Side-chain replacements in a minibinder against a putative integron gene cassette protein

The target is a putative integron gene cassette protein from bacteria. Its site is a largely helical surface where aromatic side chains lie among charged ones, with a loop at one edge.

The target sequence, possibly one domain of the protein, is: MPKIVVTPVFPILESVISRFYGQGALSPTRKHDDIWLEIEQSYELPDLRKILLELQALQSLDDNDLLNLWSKNSAYDFQAPIDARNFFKFFTRWIHSAVHVA

The starting design is a 76-residue minibinder: SSPEENLAFVERAIAYLERKAAELEARLAAGGENEEEIARELKIVKFLLMIAREAKEEGAPEDKVSFLREQLGPRQ

Here is the predicted structure of the unmutated complex.
């Protein structure tokens, strides 16, 4: 039997994290808001809506699963699962605002 | 930090962000060569102000205070 290919549960969001928080993307002087604005400017509205849908679905994951999603896609690690939870909470707030203001 | 310290911080953050937003709005109205950068900063300031006002209404919950401290504070 062929091996089961593990499909990412959040493929668009994982791509976004890898692109903007992965190796070579981070700068010590940039704050999350600066990065979130860059994300907003890098995607068309339909893709921002897809990102928002995945962020909303992410809310059902527990803190450890959220931390693992972050850690496998970024060059940066949060100290605790609650820090990842808080990051995605405010990131969702940003993206929601971007989608509904346009 | 203590609940009293968190509330005091949130109130200072609101005052700072309101003043910053007014300054940026005045610069945009005056026009000039940095309009894109000013608009970008204003968007960030308005987002942080929304979060700070919510934090005040909610009694400065730790998640919002922590986020605001990170986004507003320089490293010491």

All structures and binding outcomes described here are computed rather than measured.

Initially, binder residues I44, F47 and I51 in helix 2 and F67 in helix 3 cover the target's W36, L37, F90 and W94. Around them, the binder's K43, E54 and D63 form salt bridges with target E40, R93 and K89, respectively. Each variant is made from, and compared with, the best design so far, called the working design.

The binder is first altered by F47M and E54R, and its predicted grip is greatly loosened. Binder F47 originally lies against target W36, R93 and W94, while E54 pairs with that same arginine. The variant cannot be placed reliably, and either the lost ring or the reversed charge could be responsible.

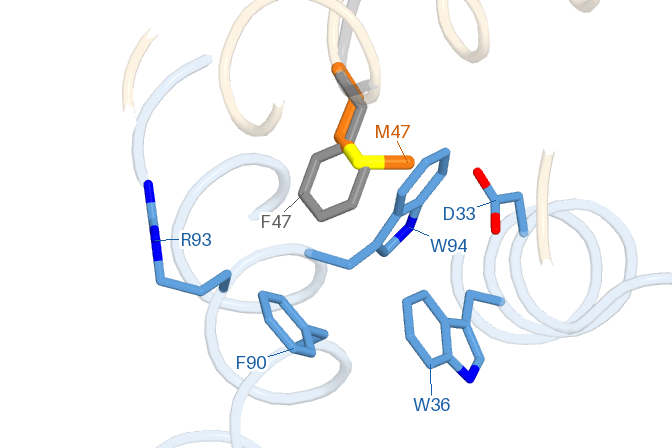
F47M, laid onto the earlier pose beside target D33, W36, F90, R93 and W94, with the old side chain gray, the new one orange and target residues blue. Only one of the repeated predictions is pictured each time, with dashes for its possible hydrogen bonds; the text counts only contacts that most of the models share.

The K43F variant is predicted to bind far more loosely than the working design. Phenylalanine cannot reproduce the lysine's salt bridge to target E40, which may explain the loss, although no dependable pose is available to confirm this.

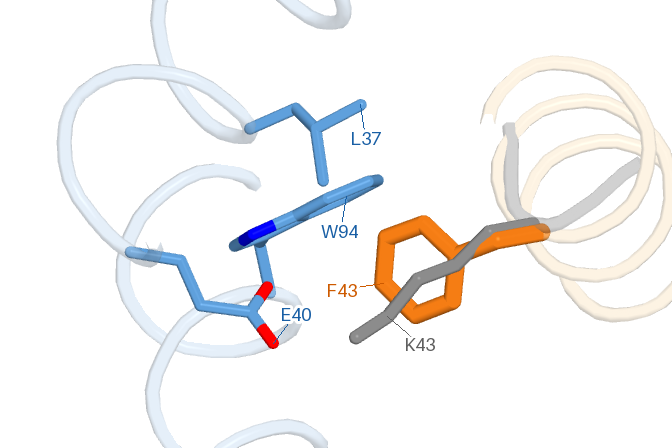
K43F on the earlier pose, with target L37, E40 and W94.

Introducing K64I and G73D sharply decreases predicted affinity. Beforehand, binder K64 rests on target F90 near the like-charged R93, and G73, in the loop after helix 3, makes a backbone hydrogen bond to target K31. The new contacts are uncertain, and the two effects cannot be separated.

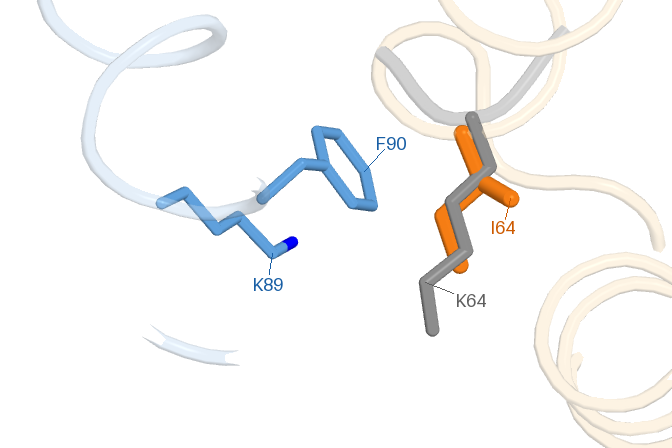
K64I with target K89 and F90.

If the binder acquires E54R alone, the complex is expected to be less stable. The salt bridge to target R93 gives way to two neighboring positive charges, a likely repulsion that a new backbone hydrogen bond from binder Q71 to target K31 does not offset. The loss is milder than in the first variant, suggesting that F47M adds harm there.

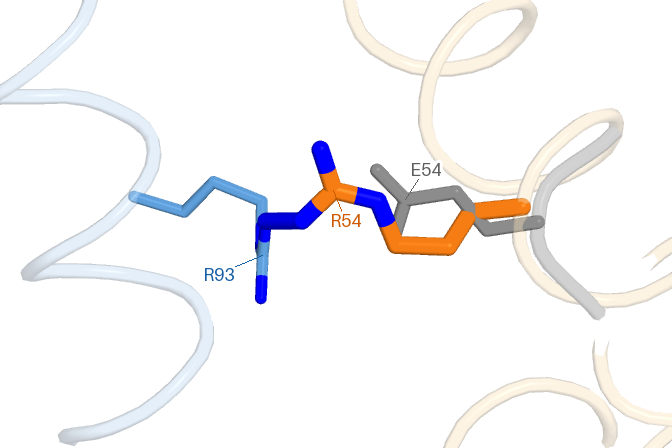
E54R with target R93.

Under D63G and E70K, computed affinity moves steeply downward. Binder position 63 loses its salt bridge to target K89 and only grazes N86 and F90, whereas position 70 keeps its backbone hydrogen bond to target K31. Binder Q71 gains a hydrogen bond to target D33. The missing bridge is a plausible cause, but neither replacement is tested alone.

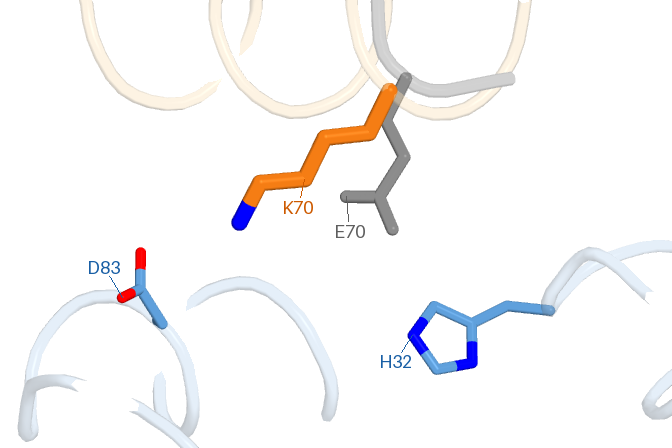
E70K with target H32 and D83.

The binder is next altered by E70V, which greatly loosens its modelled grip. The original contact with target K31 runs through the backbone, and the variant has no reliable pose, so contacts offer little explanation. Valine's branching close to the backbone may suit this part of helix 3 poorly.

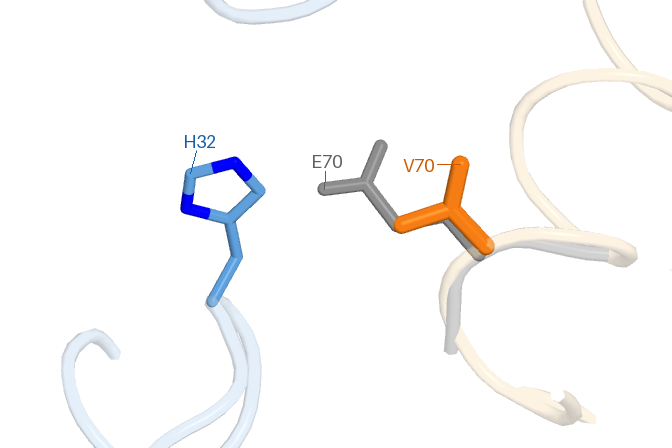
E70V on the earlier pose, with target H32.

The E70G variant is predicted to bind more tightly than the working design. The backbone hydrogen bond to target K31 persists, and binder K43 gains contact with target W94. Since valine also removes the negative charge, the benefit may come from glycine's small size or backbone freedom. E70G is carried forward.

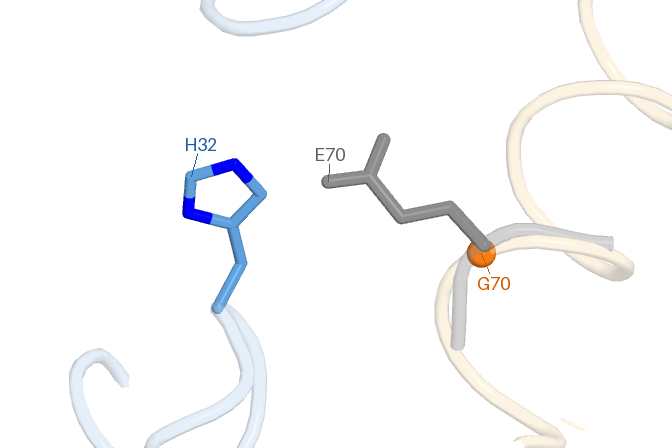
E70G with target H32.

Introducing E23S and K64Y increases predicted affinity, and both are retained. Binder position 23, in helix 1, makes no lasting target contact before or after. At position 64, tyrosine keeps the contact with target F90, adds K89 and removes a positive charge near R93. This makes K64Y the likelier contributor, though its effect is not isolated.

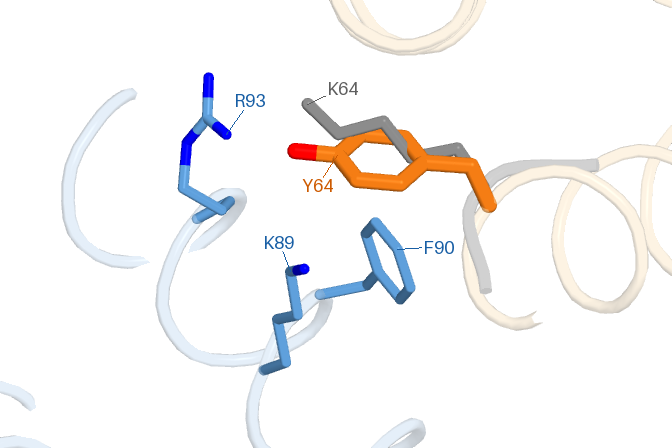
K64Y with target K89, F90 and R93.

If the binder acquires F47I and F67L, the complex is expected to be far less stable. Both phenylalanines touch target W36, and between them they also cover F90, R93 and W94. No trustworthy pose emerges with the smaller aliphatic side chains, perhaps because they cover this aromatic surface less fully.

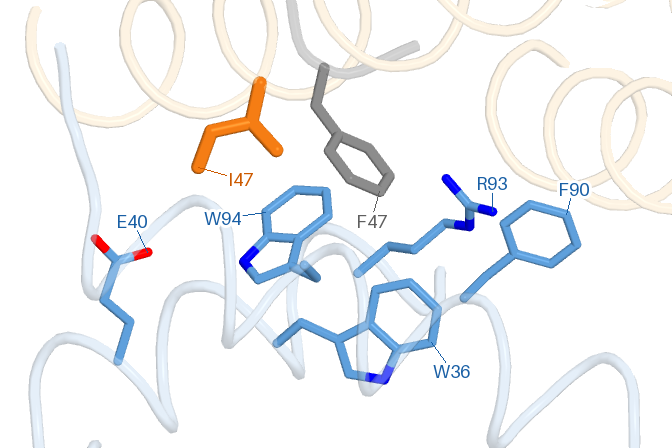
F47I with target W36, E40, F90, R93 and W94.

Under F67I and G73W, computed affinity falls. Isoleucine still meets target W36 and F90, while tryptophan reaches target H32, W36 and F87 from a position that previously only brushes K31. The binder shifts, bringing its D63 and L72 against target N86, and L72 against F90, but losing the bond from its G70 to target K31. The extra packing apparently fails to compensate for the disturbed fit.

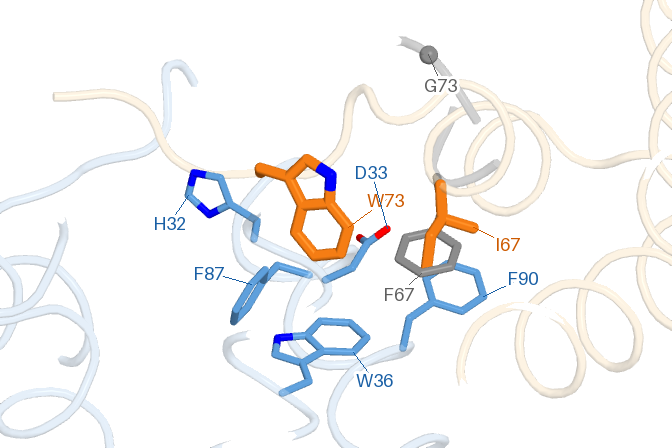
G73W and F67I, with the old binder laid onto the new pose, beside target H32, D33, W36, F87 and F90.

The binder is altered by R40N and Q71E, and its predicted grip is tightened. In helix 2, asparagine preserves the arginine's contact with target L37 and adds a hydrogen bond to Q41. Binder Q71 only skims target K31, H32 and D33, whereas glutamate rests on H32 and hydrogen-bonds to the backbone of H32 and D33, despite the latter's like charge. Binder G73 and R75 also gain hydrogen bonds to target K31 and T29, respectively. This added bonding probably explains the gain, and both replacements are kept, their separate shares unknown.

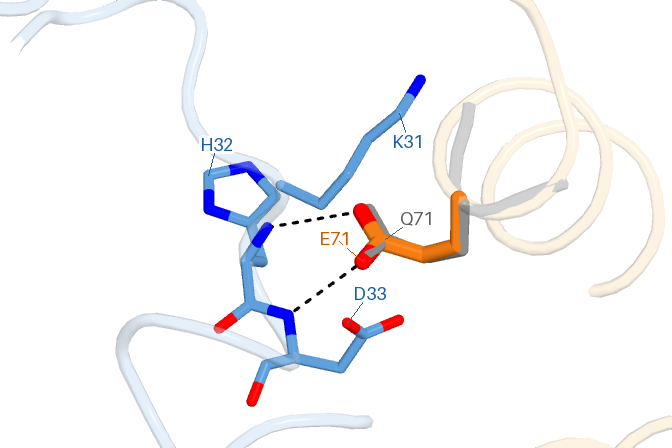
Q71E with target K31, H32 and D33.

The F67T variant is predicted to bind more loosely than the working design. Threonine still touches target F90 but no longer reaches W36, although binder E71 gains packing against target D33. A large ring seems useful here for spanning both aromatic residues.

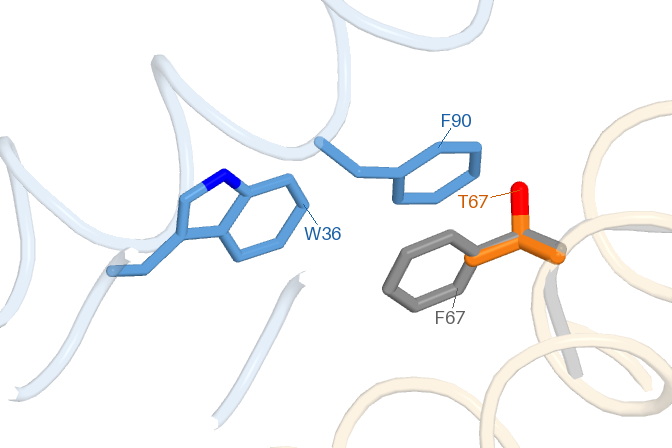
F67T with target W36 and F90.

Introducing K43I and Y64F greatly decreases predicted affinity and leaves the pose uncertain. In the working design, binder K43 lies along target L37 and W94 and pairs with E40, while binder Y64 contacts target K89 and F90. The earlier K43F result points toward the lost lysine, but the tyrosine hydroxyl may matter too.

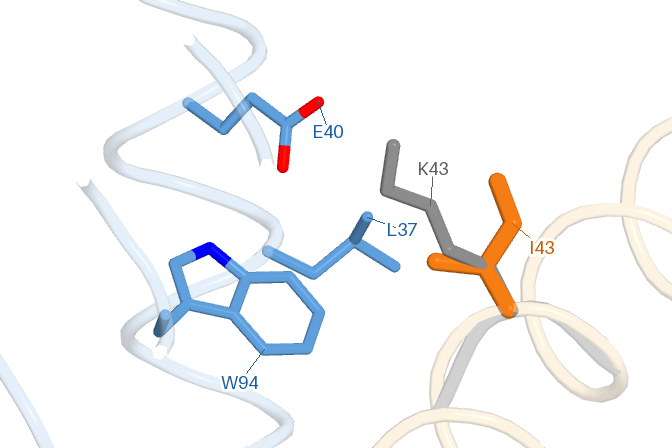
K43I on the earlier pose, with target L37, E40 and W94.

If the binder acquires Q76M, the complex is expected to be about as stable as before. The terminal glutamine only grazes target T29, and methionine finds no steady partner. Backbone hydrogen bonds from binder G70, G73 and P74 to target K31 disappear, so the contacts do not explain the level outcome. The replacement is not kept.

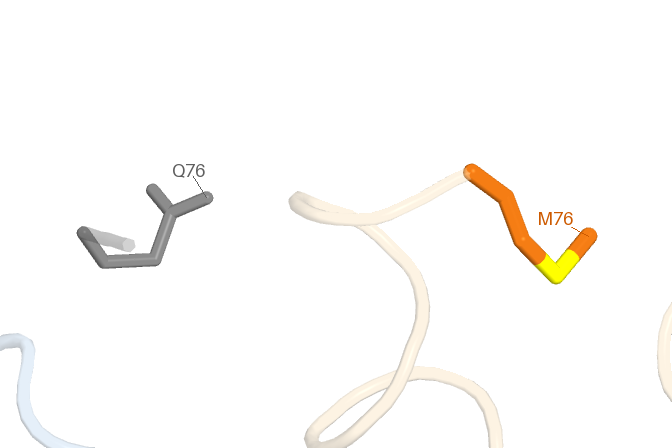
Q76M, with the old binder laid onto the new pose and no target residue near enough to draw.

Under Q76R, computed affinity hardly moves, and the working design stands. Arginine brushes target P28 as well as T29, probably too lightly to matter.

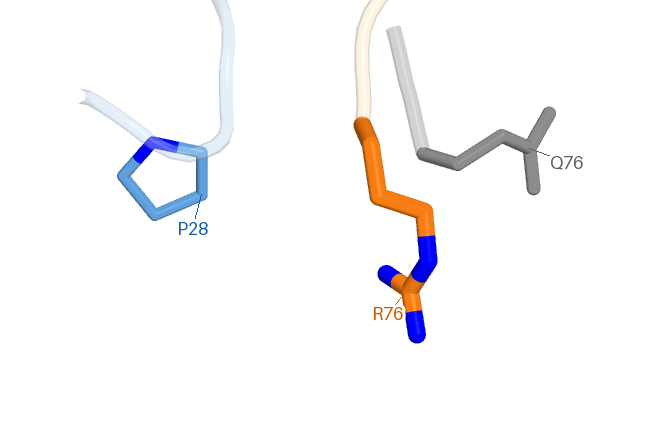
Q76R with target P28.

The binder is altered by F47L and E71K, and its modelled grip is greatly loosened, with no reliable pose. The variant gives up both the ring against target W36, R93 and W94 and the carboxylate bonded to the backbone of target H32 and D33. Lysine cannot accept such hydrogen bonds, but either replacement could account for the loss.

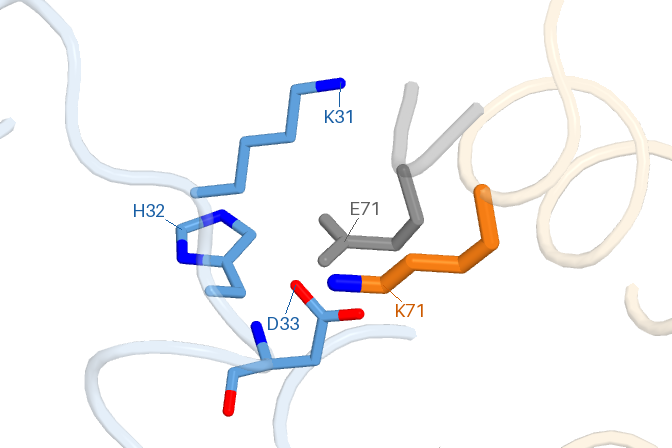
E71K with target K31, H32 and D33.

The best design overall carries E23S, R40N, K64Y, E70G and Q71E. Its interface is modelled with confidence, and it is predicted to bind far better than the starting design.

Its sequence is: SSPEENLAFVERAIAYLERKAASLEARLAAGGENEEEIANELKIVKFLLMIAREAKEEGAPEDYVSFLRGELGPRQ

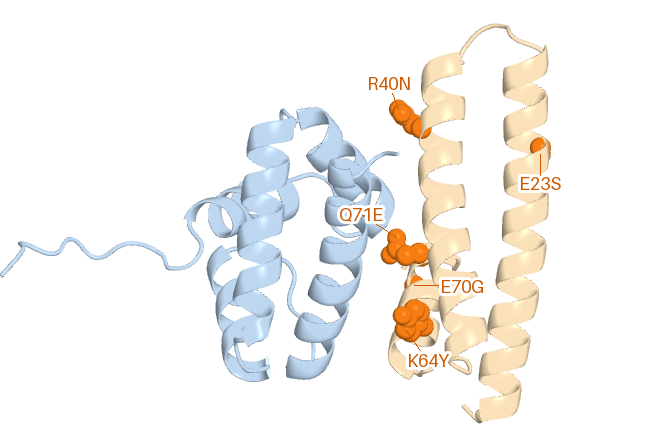
The final complex, with the target pale blue, the binder pale orange and side chains that differ from the start as orange spheres.

The predictions favor a binder that covers target W36, F90 and W94 with phenylalanines at positions 47 and 67. The binder's I44 and I51 complete this patch, though neither is varied. Around it, they favor complementary charges on the binder: K43 against target E40, E54 against target R93 and, less certainly, D63 against target K89. Glycine is the preferred residue among those tried at binder position 70. Paired replacements further support tyrosine at 64 for packing, and asparagine at 40 and glutamate at 71 for hydrogen bonds to target Q41 and the backbone of H32 and D33. Position 76 appears tolerant.

The predictions disfavor smaller side chains in place of the binder's central rings, hydrophobic residues at 43, arginine at 54 and valine at 70. Replacing the loop glycine at 73 also warrants caution, although that evidence comes only from paired changes.